# Nanobody mutations at the surface of a lipoate–protein ligase

The target is lipoate–protein ligase from Candidatus Bathyarchaeota archaeon, possibly a single domain of it.

Target sequence: MERSADYKASGGKLVRIRLTEEAGHIRSVRITGDFFLIPEESVGKLEKMLEDTPLREQEIRLLVNRFYSATQAQGAGVTPDDFVKALLATREV

Starting nanobody, numbered sequentially: QVQLQESGGGLVQPGGSLRLSCAASGTIVGETAMGWYRQAPGKERELVASIDQGANTIYAESVEGRFTISRDNVKNTLYLQMNSLKPEDTAMYYCRDLFTASWGQGTQVTVSS

Co-folded model of the target and the binder:
Amino acid sequence: MERSADYKASGGKLVRIRLTEEAGHIRSVRITGDFFLIPEESVGKLEKMLEDTPLREQEIRLLVNRFYSATQAQGAGVTPDDFVKALLATREV
Amino acid sequence: QVQLQESGGGLVQPGGSLRLSCAASGTIVGETAMGWYRQAPGKERELVASIDQGANTIYAESVEGRFTISRDNVKNTLYLQMNSLKPEDTAMYYCRDLFTASWGQGTQVTVSS
């Protein structure tokens, strides 16, 4: 099942999510937008971490927080909460 | 290619303890974020604990204070010490390299009186 969301982060940047879901779990996800993440390649790590994850707030938030702490990623125009909310917005049509 | 092999599962009484091990190759456990997940029958797979390269740990609320994740960088092995086990801890436990999305085959933990 394919899901998508275009989410406006609190800093005004776009976070675009395109994912496939199977039985309530993320099979694949692509995260794009006009935000900046440093190092830039860090977004690919977040995408990989989210594979096989339930599309559920508590689990998503735990992994996004782990992503930031493990990669030391720094976002411009986007916060960890923005990614969580963008991912959860794919459940809404 | 990352390979992860879990061991240490088994049958244990409530209140008991187990120590799970995950032997890794193709990745260095001290240079990535590693995690333990579990999946009970009919339930979603959930993150139980993770440890990053700086040794910062995160635990699911349901296991905090009872489980301890650790690693041995010399043996390239990830551990999960599980104390005060409850029947609700019964699950297949998986080791994962979070940055490559690599999984082990799992080890069964059964907590039953």
């Amino acid at each position: 099942m394919e899901r998508s969301a275009d989410y406006k982060a609190s800093g005004g940047k776009l976070v675009r999510i395109r994912l496939t879901e199977e039985a309530g779990h993320i099979r694949s996800v692509r995260i794009t937008g006009d935000f900046f993440l440093i190092p830039e390649e860090s977004v690919g790590k977040l995408e990989k971490m989210l594979e096989d994850t339930p599309l559920r707030e508590q689990e998503i938030r735990l992994l996004v927080n782990r992503f930031y702490s493990a990669t030391q990623a720094q976002g411009a125009g986007v916060t960890p909460d923005d990614f969580v909310k963008a991912l959860l917005a794919t459940r809404e049509v | 290619q990352v390979q992860l092999q879990e061991s240490g599962g088994g049958l244990v009484q409530p209140g008991g303890s187990l120590r799970l091990s995950c032997a890794a190759s193709g990745t260095i456990v001290g240079e990535t974020a590693m995690g333990w997940y579990r999946q009970a029958p009919g339930k979603e797979r959930e993150l139980v604990a993770s440890i990053d390269q700086g040794a910062n740990t995160i635990y699911a609320e349901s296991v905090e204070g009872r489980f301890t994740i650790s690693r041995d960088n010399v043996k390239n092995t990830l551990y999960l010490q599980m104390n005060s086990l409850k029947p609700e801890d019964t699950a297949m436990y998986y080791c994962r390299d979070l940055f490559t999305a690599s999984w082990g085959q799992g080890t069964q933990v059964t907590v039953s009186s």

All structures and outcomes here are computed predictions; no affinity has been measured.

## The CDR2 and CDR3 loops

With Asn56Asp and Leu98Met, the binder likely ranks above the starting design, our initial reference. In CDR2, Asp56 keeps a backbone hydrogen bond to target Arg66 and adds a salt bridge. In CDR3, Met98 lies against target Met49 and Arg66, as leucine does, while binder Arg96 gains a hydrogen bond to the target's Lys48 backbone. Charge pairing is a plausible benefit, though either mutation could be responsible. This mutant becomes the reference.

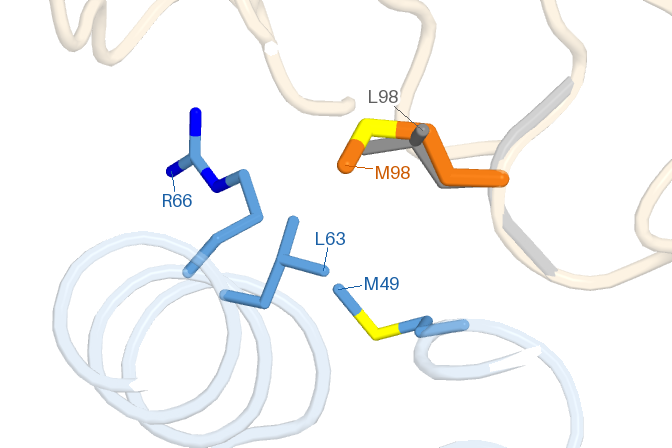
Leu98Met near target Met49, Leu63 and Arg66, with the old side chain gray, the new one orange and target residues blue. The close-ups each come from a single predicted structure, whose polar contacts are dashed; some don't hold up in repeat predictions, and the text doesn't count them.

The predicted verdict on Asp52Val with Ala101Ser is improved binding. Val52 gives up a salt bridge to target Arg66 but still rests against Arg66 and Ala70. Ser101 keeps contact with target Lys48 and adds a hydrogen bond to Glu51. Binder Ile58 now reaches target Leu62, while some framework contacts disappear. The new nonpolar contact and hydrogen bond may outweigh these losses, and both mutations are carried forward.

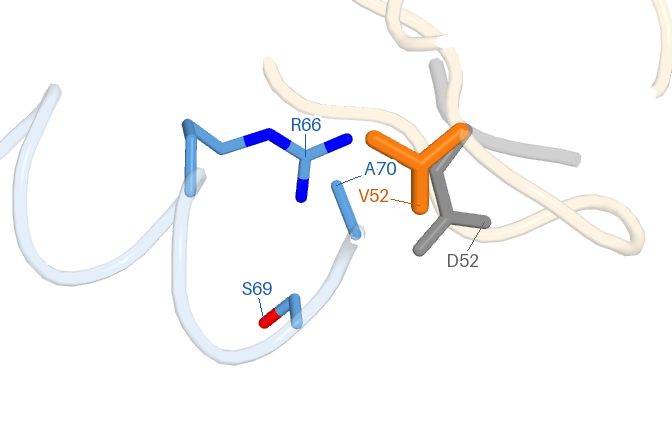
Asp52Val beside target Arg66, Ser69 and Ala70.

Computed against this reference, Asp56Lys with Thr57Gln is strongly negative for binding, and the model cannot place the binder reliably. Lysine replaces the acidic partner of target Arg66 with a like charge, so repulsion is a reasonable inference. Thr57 only grazes Arg66, but its replacement may also contribute.

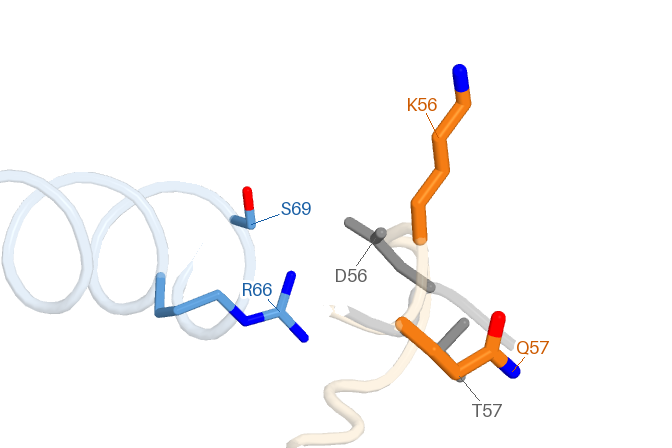
Asp56Lys and Thr57Gln, laid onto the reference pose near target Arg66 and Ser69.

## The edges of the interface

With Thr100Asp, the binder likely ranks far below the reference. Either side chain at this CDR3 position only brushes target Lys48, so the added charge finds no firm partner. Elsewhere, new salt bridges form, but binder Glu44 loses its bridge to target Arg56, and hydrogen bonds from binder Ser50 to target Arg66 and binder Arg96 to the target's Met49 backbone vanish. A peripheral mutation can apparently shift the whole interface.

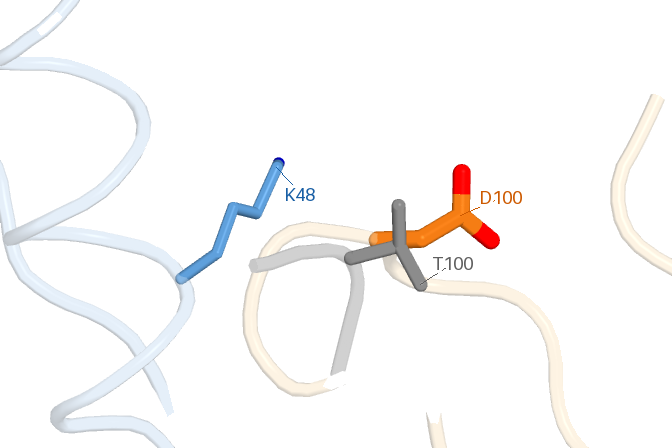
Thr100Asp next to target Lys48.

The predicted verdict on Ala33Ser with Ser50Val is sharply reduced binding, with no dependable docking arrangement. Ala33, in CDR1, scarcely meets target Ala70, whereas Ser50, in CDR2, hydrogen-bonds to target Arg66. Valine cannot make that bond, which may explain the loss.

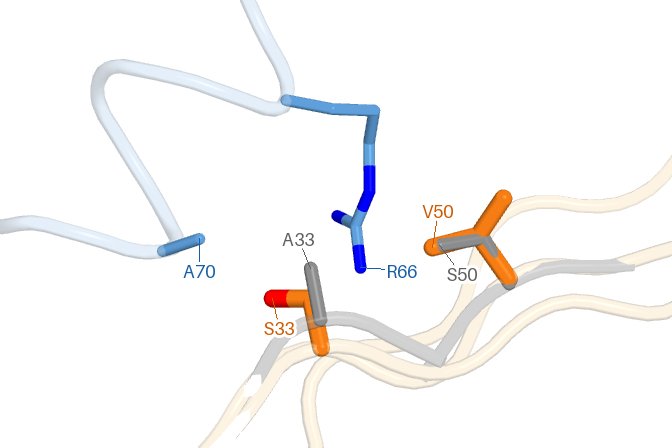
Ala33Ser and Ser50Val, overlaid on the reference pose by target Arg66 and Ala70.

For Ile51Leu with Thr100Val, the computed outcome is negative for binding. Position 51 goes from grazing target Arg66 to having no stable contact, and Val100 remains marginal at target Lys48. Binder Asp56 loses its salt bridge to Arg66, but these small changes offer no firm explanation.

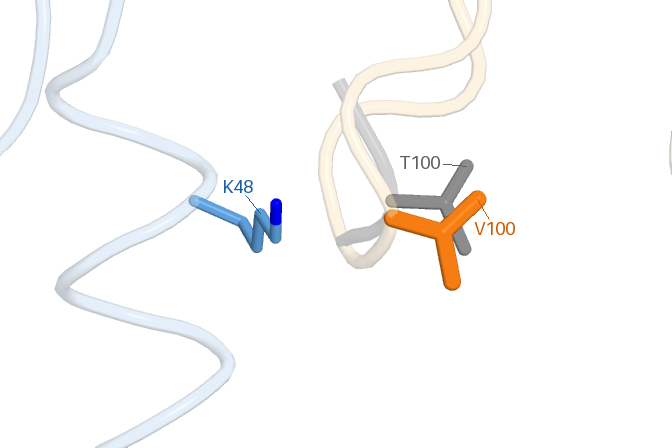
Thr100Val alongside target Lys48.

## CDR3 around target Met49

With Met98Leu and Phe99Trp, the binder likely ranks well below the reference, and its placement becomes uncertain. In the reference, Met98 lies against target Met49, their backbones hydrogen-bonded, and Phe99 nestles among target Lys45, Met49, Ala70 and Thr71. Since the starting design accommodates Leu98, the bulkier tryptophan is the likelier cause.

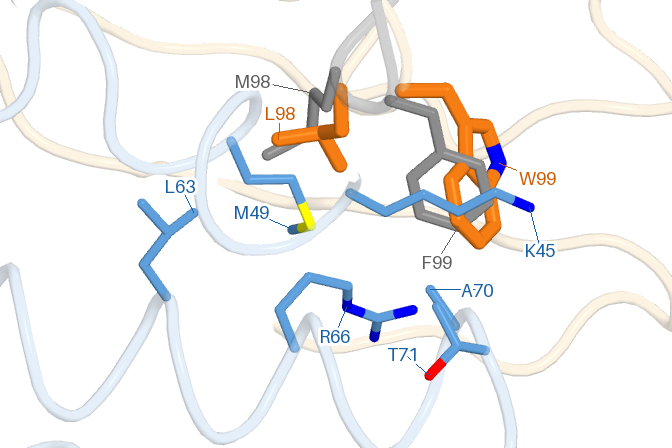
Phe99Trp and Met98Leu among target Lys45, Met49, Leu63, Arg66, Ala70 and Thr71.

The expected verdict on Met98Ile with Ser101Phe is greatly reduced binding, and no credible complex emerges. Isoleucine branches close to the backbone that bonds to target Met49, while phenylalanine puts a large ring in place of the hydroxyl serving target Glu51. Either could disrupt the loop's fit.

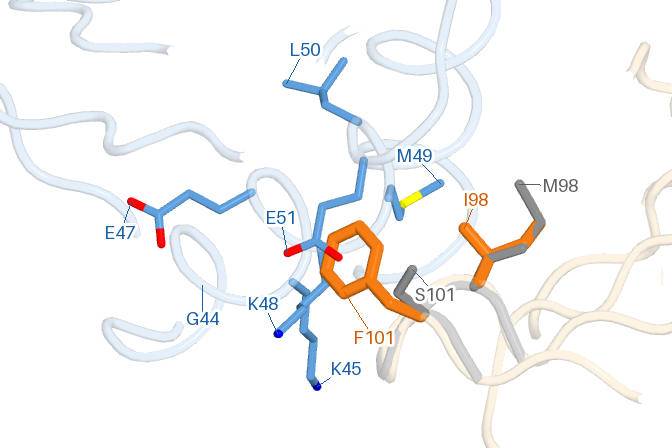
Ser101Phe and Met98Ile, superimposed on the reference pose near target Lys45, Lys48, Met49 and Glu51.

## CDR2 opposite target Arg66

Computed against the reference, Ser50Asp is positive for binding. The hydrogen bond to target Arg66 becomes a salt bridge, although binder Val52 no longer touches that arginine. Because this mutation stands alone, it gives good evidence that a carboxylate here suits the positively charged guanidinium group. The mutant becomes the reference.

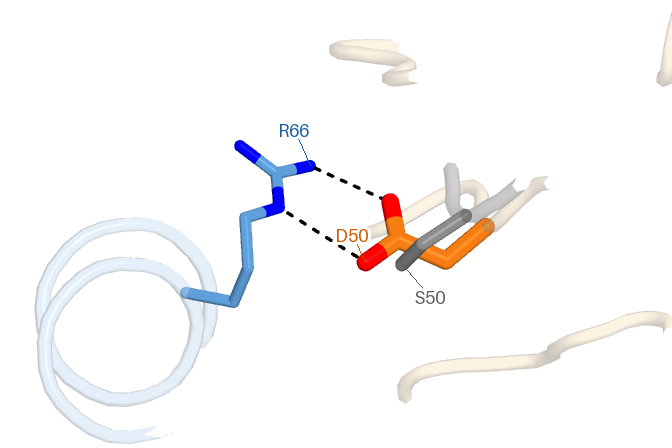
Ser50Asp facing target Arg66.

With Val52Ala and Ser101Arg, the binder likely ranks far below the new reference, with no trustworthy orientation. Alanine offers less surface to target Ala70 than valine does. Arginine could in principle pair with target Glu51, but it is much longer than serine and brings positive charge close to target Lys48.

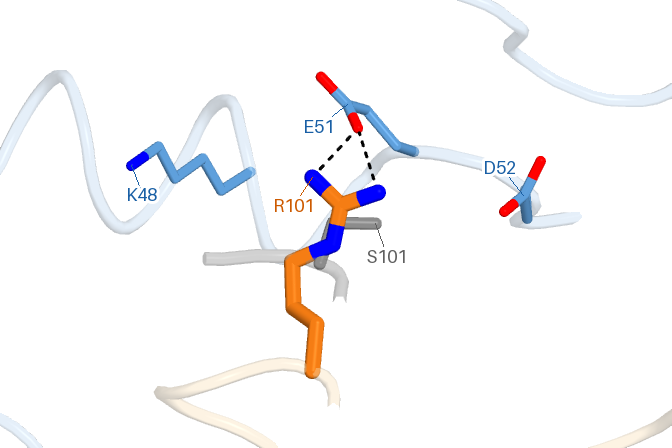
Ser101Arg near target Lys48, Glu51 and Asp52.

The predicted verdict on Val52Thr with Ile58Gln is much weaker binding. Thr52 still touches target Ala70, and Gln58 still touches target Arg66, but position 58 loses target Leu62. Both mutations introduce polar groups, suggesting that this patch prefers hydrocarbon side chains.

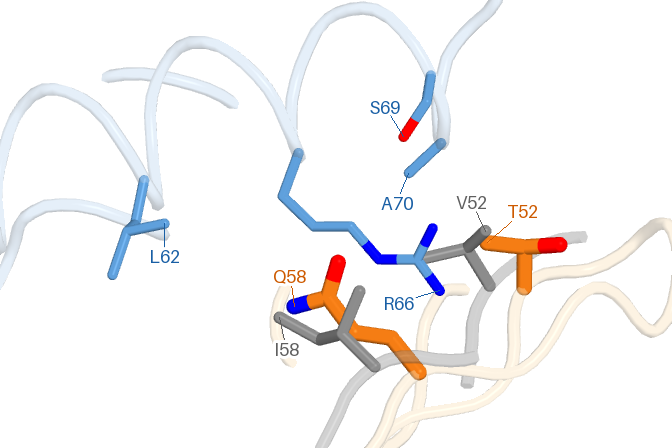
Val52Thr and Ile58Gln with target Leu62, Arg66, Ser69 and Ala70.

For Asp50Tyr with Ile58Ala, the computed outcome is strongly negative for binding, and the complex is unresolved. Tyrosine removes the charge paired with target Arg66, and alanine is probably too short to reach target Leu62 as isoleucine does.

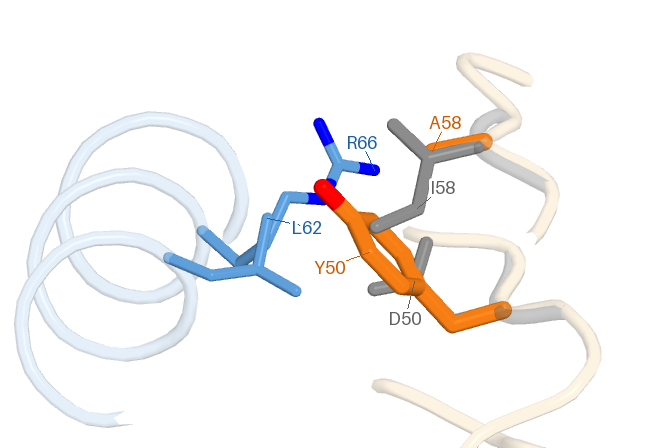
Asp50Tyr and Ile58Ala, placed on the reference pose beside target Leu62 and Arg66.

With Gln53Ile and Asp56Gln, the binder likely ranks below the reference. Position 53 loses its faint contact with target Ala70, and Gln56 makes hydrogen bonds to target Arg66 in place of a salt bridge. Binder Arg45 gains a bridge to target Asp52, but binder Arg96 lets go of target Met49, so the cost may extend beyond CDR2.

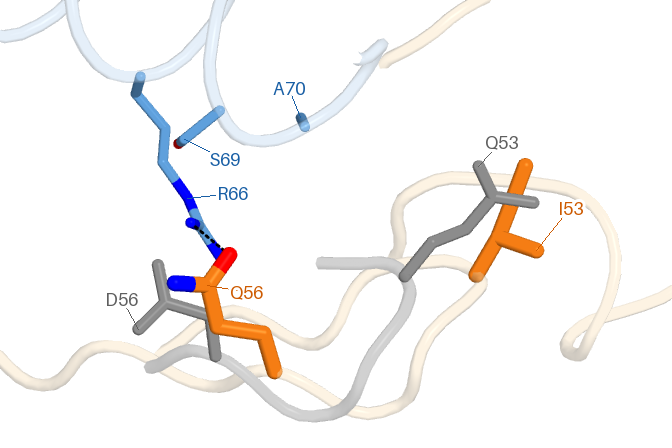
Asp56Gln and Gln53Ile by target Arg66, Ser69 and Ala70.

## CDR3 along target Lys48 to Glu51

The predicted verdict on Arg96Ser is severely reduced binding, with no reliable pose. Arg96 hydrogen-bonds to the backbone of target Lys48, Met49 and Glu51 and leans against Met49. Serine has neither the reach nor the hydrogen-bond donors to span this stretch, so the arginine appears to act as an anchor.

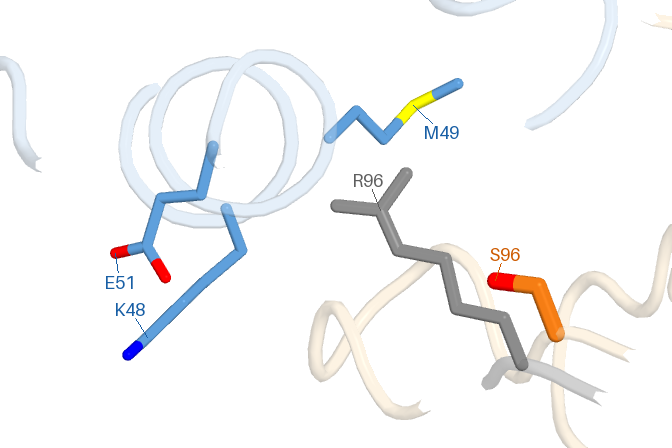
Arg96Ser opposite target Lys48, Met49 and Glu51.

Computed against the reference, Asp50Gly with Thr100Glu is heavily negative for binding, leaving the binder's position in doubt. Glycine deletes the side chain that bridges to target Arg66. Glutamate puts an acid near target Lys48, where aspartate alone already fares poorly, so both mutations are suspect.

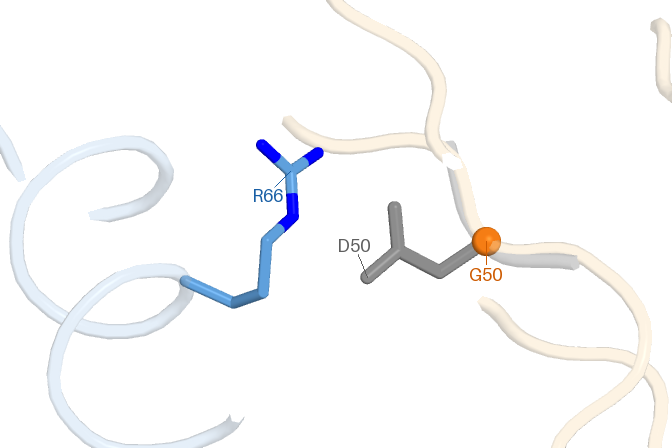
Asp50Gly, mapped onto the reference pose at target Arg66.

With Thr100Val and Ser101Thr, the binder likely ranks far below the reference. Val100 stays peripheral, and Thr101 hydrogen-bonds to target Lys48 and Glu51 but loses serine's close packing. Although binder Arg45 gains a salt bridge to target Asp52, binder Trp103 loses its hydrogen bond there, and binder Arg96 releases target Met49. Retaining a hydroxyl at position 101 does not seem enough to preserve this pair's fit.

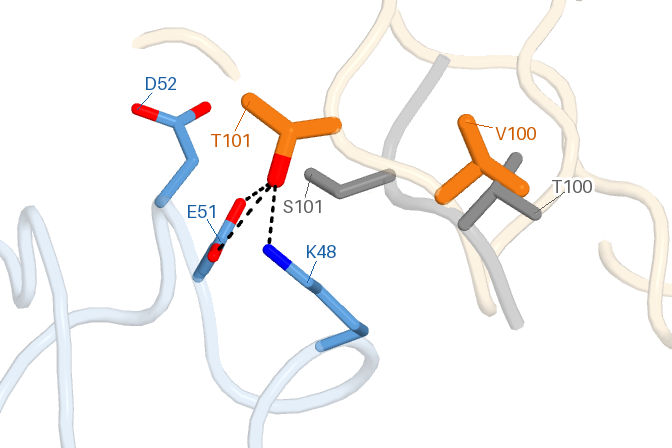
Ser101Thr and Thr100Val near target Lys48, Glu51 and Asp52.

The expected verdict on Thr100Ile with Ser101Val is greatly reduced binding, and the model finds no convincing complex. Both hydroxyls disappear, including the one bonded to target Glu51. Branched hydrocarbons probably suit this charged surface poorly.

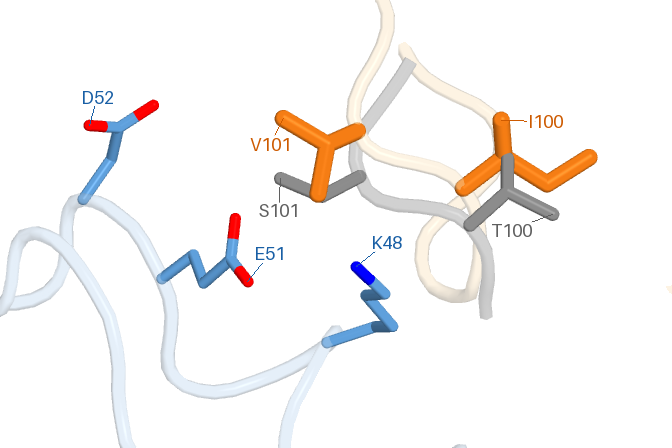
Ser101Val and Thr100Ile beside target Lys48, Glu51 and Asp52.

## The target helix bearing Arg66 and Ala70

For Asp50Val with Phe99Leu, the computed outcome is strongly negative for binding, again without a settled pose. Valine cannot pair with target Arg66, and leucine may underfill the space that the phenyl ring occupies between target Met49 and Ala70.

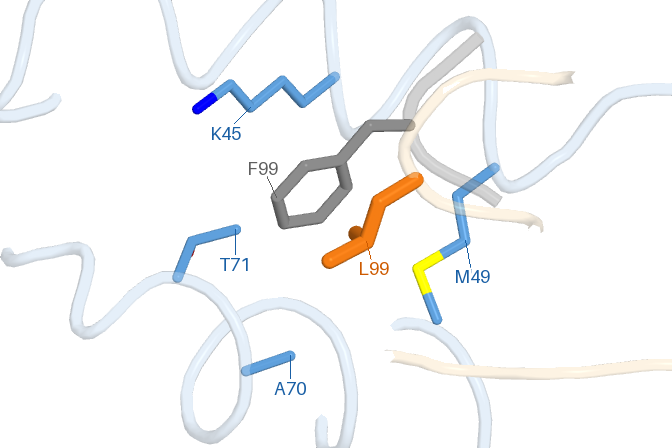
Phe99Leu among target Lys45, Met49, Ala70 and Thr71.

With Thr57Ser, the binder likely ranks alongside the reference, which is retained. Both side chains only skim target Arg66. Binder Asp56 loses its salt bridge to that arginine at no evident cost, suggesting that this bridge is dispensable when Asp50 is present.

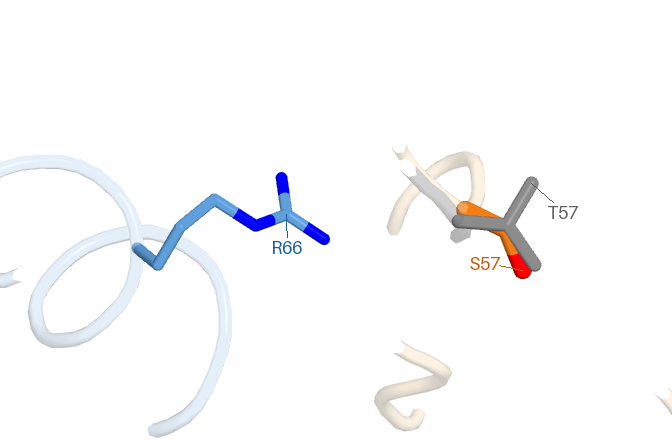
Thr57Ser close to target Arg66.

## The complete interface

The best design combines Ser50Asp, Asp52Val, Asn56Asp, Leu98Met and Ala101Ser. It is predicted to bind far better than the starting nanobody, and its interface is modelled with confidence.

Final sequence: QVQLQESGGGLVQPGGSLRLSCAASGTIVGETAMGWYRQAPGKERELVADIVQGADTIYAESVEGRFTISRDNVKNTLYLQMNSLKPEDTAMYYCRDMFTSSWGQGTQVTVSS

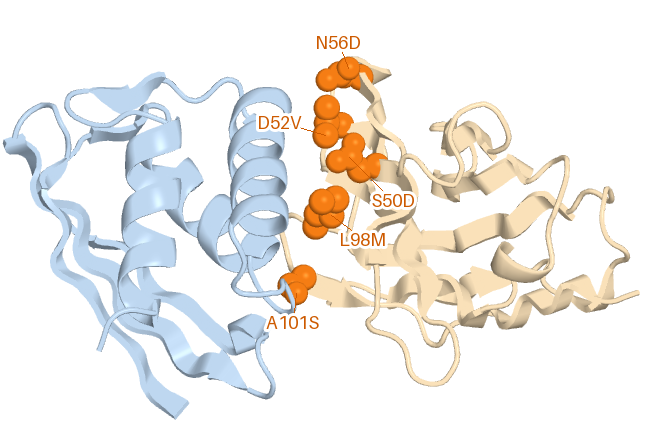
The final complex, with the target pale blue, the binder pale orange and side chains that differ from the start as orange spheres.

The predictions favor a binder that meets target Arg66 with negative charge, most clearly from Asp50, with Asp56 in support. Beside these acids, they favor the nonpolar Val52 and Ile58 against target Ala70 and Leu62. In CDR3, they favor the long hydrogen-bond donor Arg96 along the target backbone, flexible Met98 and aromatic Phe99 around target Met49, and small, polar Ser101 at target Glu51. Framework residues Glu44 and Trp103 add polar contacts to target Arg56 and Asp52.

The predictions argue most directly against shortening Arg96 or placing aspartate at position 100, where threonine remains the preferred residue despite its slight contact. Paired mutations also caution against nonpolar residues at 50, positive charge at 56, polar or shorter residues at 52 and 58, a change of size at 99, and anything bulkier than serine at 101.